The target was a DUF2164 domain-containing protein from Archaea.

Target sequence: MTKVKRRWDILTDEKRKIMIEEIMTYFKNEMDETIGMIAAEKILDFFLENLGLDIYNSAISESKRWLKTRHDDMEIDFDVMLK

Starting minibinder sequence: GKELTPKQRRAKEFMTHVQKVGKKEVEKQIYKLFKDSDPKSPKLIKLFIKLGKILWKAVLIKIFKKLAEDDDDDDDEEEEEELEELLDELLDED

All structures were modeled, and every effect on binding is a prediction, not a measurement.

## Mutant 1

With the binder mutations Phe14Trp/Leu44Tyr, the predicted hold on the target was essentially unchanged. Trp14 kept the phenylalanine's contacts with target Ser63 and Trp66 and added a hydrogen bond to the serine, while Tyr44 settled against target Met31. Losses elsewhere, including binder Val18 against target Trp66, may have offset these gains. The starting sequence remained the working design.

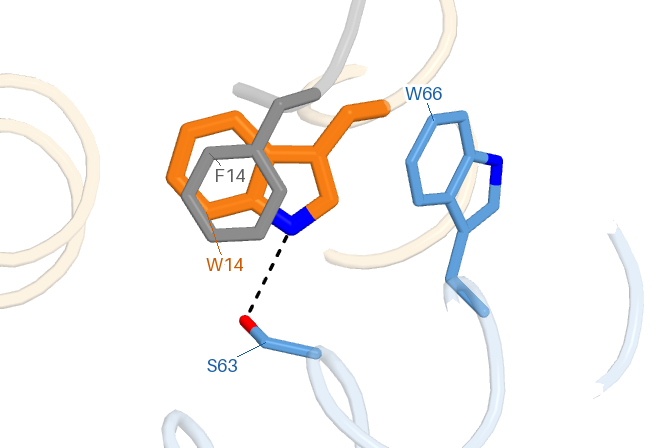
Phe14Trp beside target Ser63 and Trp66, with the old side chain gray, the new one orange and target residues blue. Dashes in these pictures mark polar contacts in a single prediction; a bond that most other predictions lack is treated as absent in the text.

## Mutant 2

For Val26Tyr/Lys46Arg, no appreciable effect on affinity was expected. Tyrosine made fuller contact with target Ile55 than valine had, and arginine, like lysine, only grazed target Tyr26. The added bulk brought no evident benefit, and neither mutation was kept.

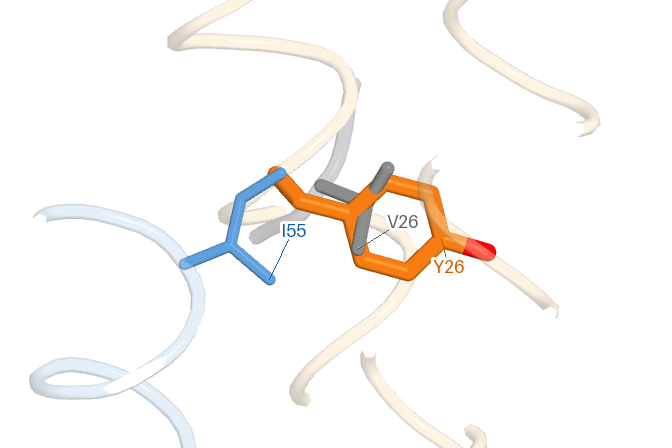
Val26Tyr beside target Ile55.

## Mutant 3

Lys50Arg/Leu55Arg was predicted to cause a large loss of affinity and was discarded. The mutant could not be placed reliably on the target. Binder Lys50 had been peripheral, whereas Leu55 had nestled among target Trp8, Phe47, Gly52 and Ile55. The cost of burying a charge in that nonpolar pocket was the likelier cause, although the mutations were not separated.

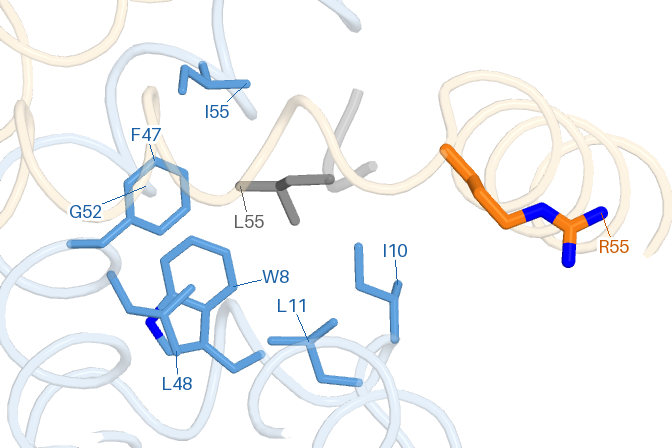
Leu55Arg, laid onto the earlier design's pose, among target Trp8, Phe47, Gly52 and Ile55.

## Mutant 4

In the model, Glu3Lys/Gln29Met engaged the target about as strongly as the working design did. Binder position 3, in a loop, made no lasting contact with either charge. Met29, in the first helix, preserved glutamine's contact with target Ile55 and also reached Asp54, but the pair was not retained.

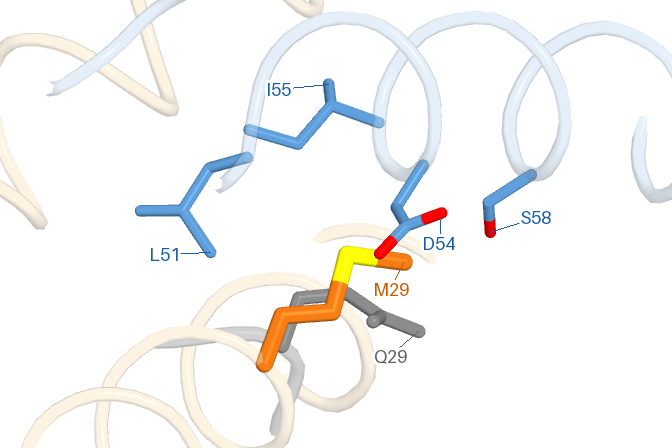
Gln29Met near target Leu51, Asp54, Ile55 and Ser58.

## Mutant 5

Lys50Trp/Val59Leu offered neither gain nor loss in predicted binding and was set aside. Trp50 rested against target Glu22, which lysine had only brushed, and Leu59 added target Ile55 to valine's contacts with Ile10, Tyr56 and Ala59. Binder Leu55 and Ile63, however, lost contact with target Gly52 and Ser63, respectively, suggesting that the packing was merely redistributed.

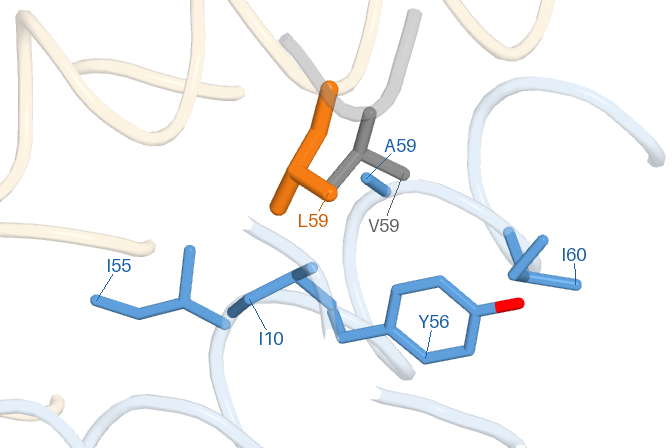
Val59Leu among target Ile10, Ile55, Tyr56 and Ala59.

## Mutant 6

With Leu55Phe/Trp56Phe, both in the second helix, the binder's predicted hold was stronger, and this mutant became the working design. Phe55 retained target Phe47, Gly52 and Ile55 and exchanged Trp8 for Ile10, Leu11 and Leu48. Phe56 stayed against target Ile55, Ser58 and Ala59 without reaching Glu62. Binder Gln29 also gained a hydrogen bond to target Ser58, and binder Leu60 met target Ala59. The larger ring at 55 plausibly filled the hydrophobic pocket better, while the smaller one at 56 may have let the helices settle closer; their contributions could not be separated.

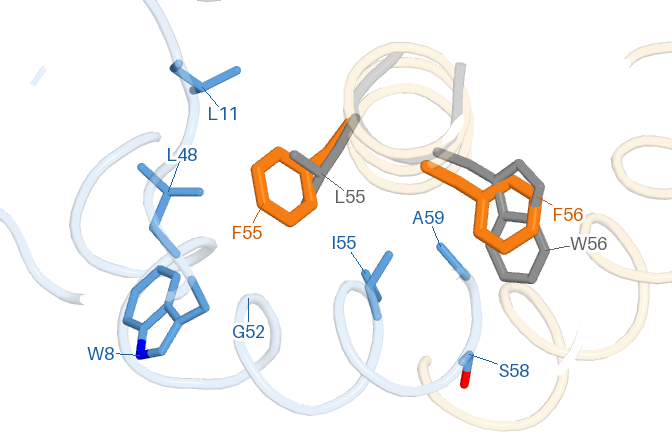
Leu55Phe/Trp56Phe among target Trp8, Leu11, Leu48, Ile55, Ser58 and Ala59.

## Mutant 7

The expected effect of Ala58Gln/Asp88Glu on affinity was negligible. Gln58 reached target Leu11 and Lys15, which alanine had scarcely met, while Glu88 remained as marginal to Lys15 as aspartate had been. These positions appeared peripheral, and the working design stood.

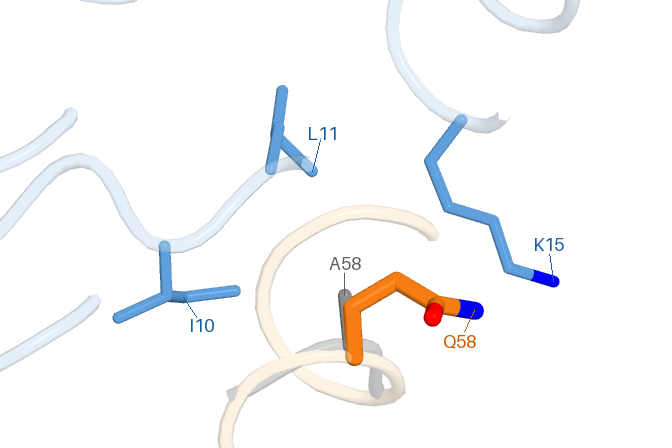
Ala58Gln near target Ile10, Leu11 and Lys15.

## Mutant 8

Lys43Phe/Lys62Leu probably made no real difference to modeled affinity and was not adopted. Phe43 kept the backbone hydrogen bond to target Tyr26 and lay against Tyr26, Phe27, Glu30 and Met31, but lost lysine's hydrogen bond to the Glu30 backbone. Leu62 touched target Ile10 as lysine had. The new packing may simply have compensated for the lost polar bond.

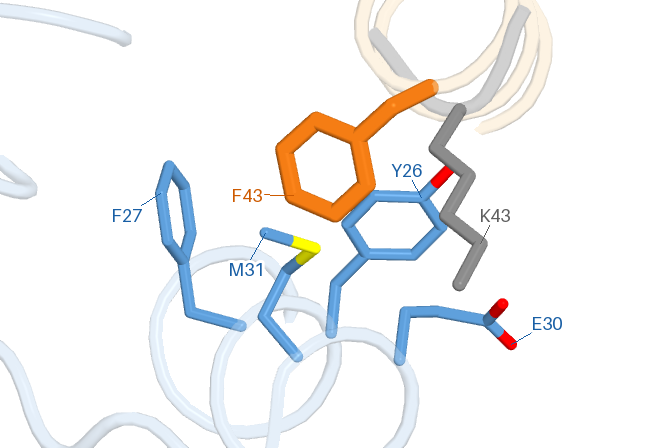
Lys43Phe beside target Tyr26, Phe27, Glu30 and Met31.

## Mutant 9

Glu25Arg/Leu51Phe was predicted to engage the target less strongly than the working design and was rejected. Arg25 formed a salt bridge with target Glu62 but approached the like-charged Arg65. Phe51 added target Glu22 to leucine's contacts with Met19, Ile23 and Phe47, while binder Ile54 lost its contact with Met19. Charge repulsion, crowding by the ring, or both could have been responsible.

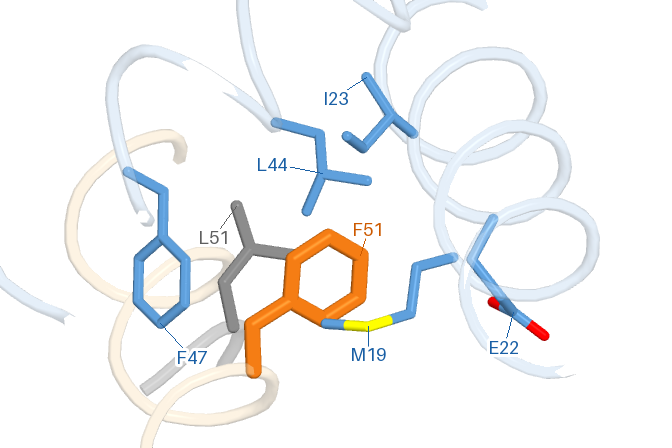
Leu51Phe among target Met19, Glu22, Ile23 and Phe47.

## Mutant 10

Leu33Phe/Lys62Arg improved predicted binding and was carried forward as the working design. Where leucine had met only target Leu51, Phe33 extended to Phe46 and Asn50, a broader surface suited to an aromatic ring. Arg62 replaced lysine's packing against target Ile10 with a hydrogen bond to its backbone. Binder Gln29 also bonded to the target Asp54 backbone, and binder Glu84 paired with target Lys15. Either mutation could have contributed.

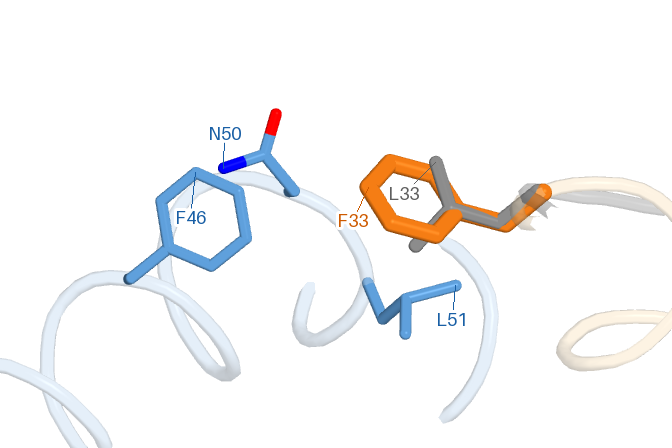
Leu33Phe beside target Phe46, Asn50 and Leu51.

## Mutant 11

With Phe33Leu/Arg62Glu, the modeled hold on the target weakened, and the mutant was dropped. Leu33 retreated to target Leu51 alone. Glu62 still touched target Ile10, but its carboxylate could not donate arginine's hydrogen bond, and binder Phe55 lost contact with target Tyr56. Both interactions introduced by the preceding mutations were thus removed together, leaving their relative importance open.

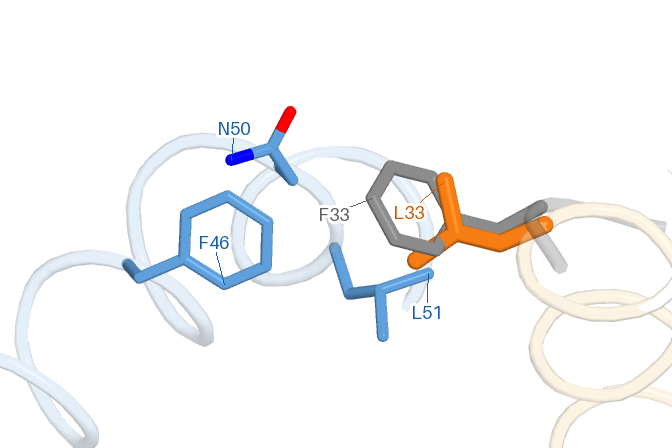
Phe33Leu near target Phe46, Asn50 and Leu51.

## Mutant 12

The predicted effect of Arg10Met/His17Asp on affinity was beneficial, making this the working design. Asp17 preserved histidine's contact with target Trp66 and added a hydrogen bond, as suits a carboxylate near an indole NH. Met10 lightly touched target Trp66 and Arg70, whereas arginine had made no stable contact. Both the new bond and the removal of a positive charge near Arg70 may have helped.

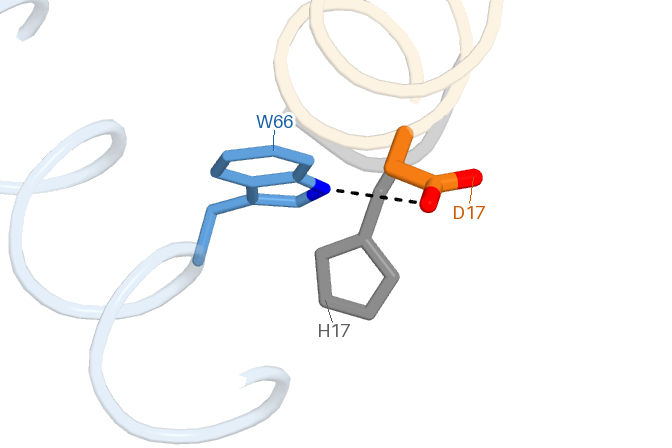
His17Asp beside target Trp66.

## Mutant 13

Val26Ala/Phe48Tyr probably lowered modeled affinity and was not kept. Ala26 still met target Ile55, though with less surface to offer. Tyr48 retained target Phe46 and Phe47 but exchanged Leu51 for Ile43. A hydroxyl may have been poorly accommodated in this nonpolar patch, although the smaller residue at 26 could also have been costly.

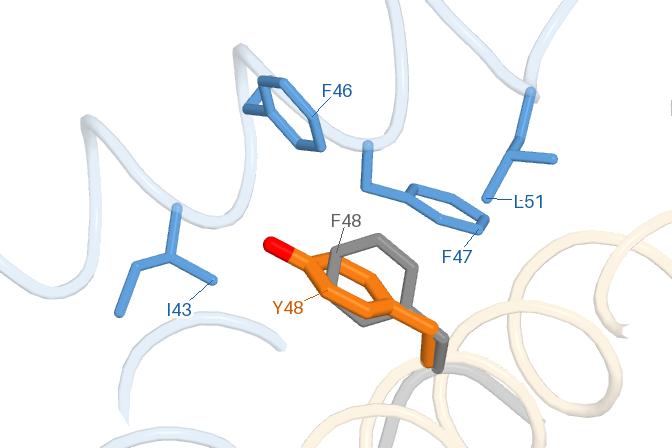
Phe48Tyr among target Ile43, Phe46, Phe47 and Leu51.

## Mutant 14

By prediction, Phe14Leu/Gly52Trp engaged the target less strongly than the working design, which was retained. Leu14 still met target Ser63 and Trp66, and Trp52 pressed against target Phe47 and Ile55, which glycine had only skirted. Despite a new salt bridge from binder Lys40 to target Glu33, binder Gln29 lost its hydrogen bonds to target Asp54 and Ser58. The bulky tryptophan may have displaced the first helix, or the ring at 14 may have been missed.

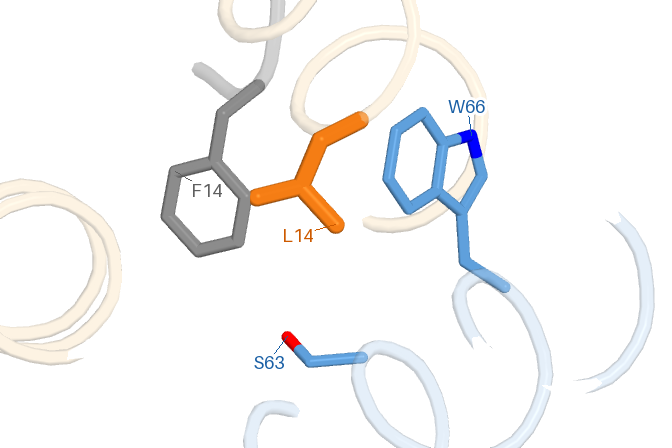
Phe14Leu beside target Ser63 and Trp66.

## Mutant 15

Phe14Leu/Lys43Phe was predicted to bind less well and was discarded. Leu14 kept the same target partners, Phe43 again traded the bond to the target Glu30 backbone for wider packing, and binder Leu60 left target Ala59. Since Lys43Phe had been tolerated in mutant 8, and Phe14Leu had now accompanied two losses, an aromatic residue against target Trp66 appeared preferable.

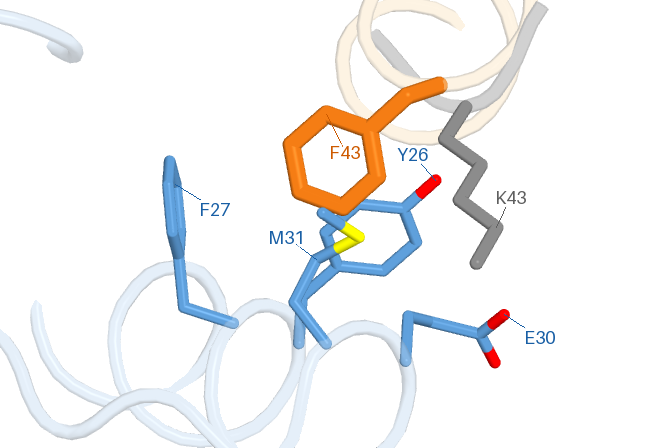
Lys43Phe beside target Tyr26, Phe27, Glu30 and Met31.

## Mutant 16

With Gly22Ser/Phe33Leu, the binder's computed hold was weaker, so the working design stood. Ser22 lost glycine's faint contact with target Glu62, and Leu33 kept target Asn50 and Leu51 but not Phe46. Binder Gln29 again lost its hydrogen bonds, although binder Glu25 gained one to target Ser58. Together with mutants 10 and 11, this supported phenylalanine at 33 without isolating its effect.

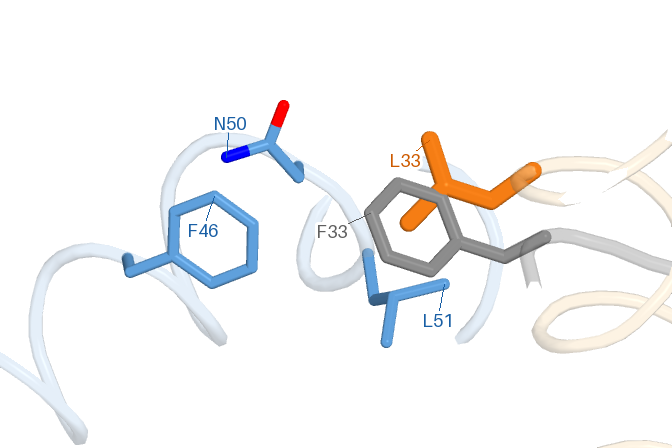
Phe33Leu near target Phe46, Asn50 and Leu51.

## Mutant 17

The expected effect of Phe55Lys/Ile63Met on affinity was severely detrimental, and the pair was rejected. No dependable binding arrangement emerged. Phe55 had filled the pocket lined by target Trp8, Ile10, Leu11, Phe47 and Leu48, while Ile63 had rested on target Ala59, Ile60 and Ser63. Because methionine preserved hydrophobic character, the charge at 55 was the more probable cause, echoing mutant 3.

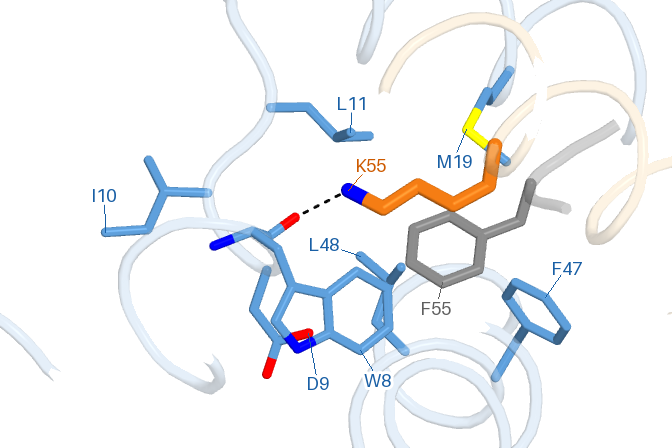
Phe55Lys near target Trp8, Ile10, Leu11, Phe47 and Leu48.

## The final design

The best design was mutant 12, combining Leu55Phe/Trp56Phe, Leu33Phe/Lys62Arg and Arg10Met/His17Asp. It was predicted to bind far better than the starting sequence, with a confidently modeled interface. Binder Glu13 formed a salt bridge with target Arg70, but Arg62 made no steady contact in this model, leaving its role uncertain.

Final sequence: GKELTPKQRMAKEFMTDVQKVGKKEVEKQIYKFFKDSDPKSPKLIKLFIKLGKIFFKAVLIRIFKKLAEDDDDDDDEEEEEELEELLDELLDED

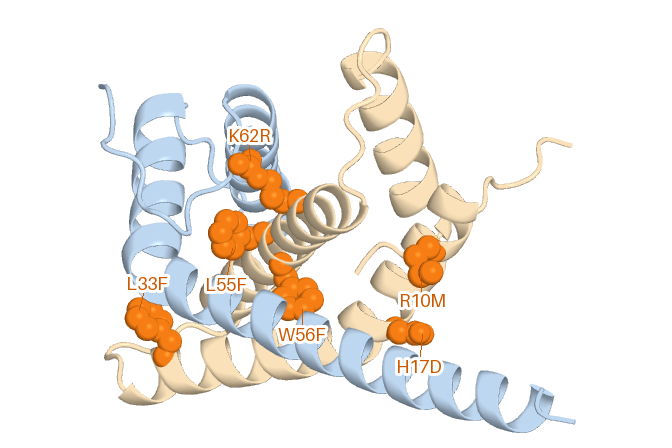
The final complex, with the target pale blue, the binder pale orange and side chains differing from the start as orange spheres.

Overall, the predictions favored a hydrophobic second helix, with binder Leu47, Phe48, Leu51, Phe55, Phe56, Val59 and Ile63 covering the target's nonpolar face and phenylalanine at 55 occupying the pocket around target Ile10, Leu11 and Phe47. On the first helix, they favored an aromatic residue at 14 and a hydrogen-bond acceptor at 17, both against target Trp66, and phenylalanine at 33 beside target Phe46 and Leu51. Hydrogen bonds from binder Gln29 to target Asp54 and Ser58 accompanied the improvements, whereas extra contact at 26, 43, 44, 50 or 58 brought no evident gain.

The clearest feature to avoid was a positive charge at binder position 55. More tentatively, since mutations were always paired, the predictions disfavored leucine at 14 or 33, a hydroxyl at 48, greater bulk at 51 or 52, and an acidic residue at 62.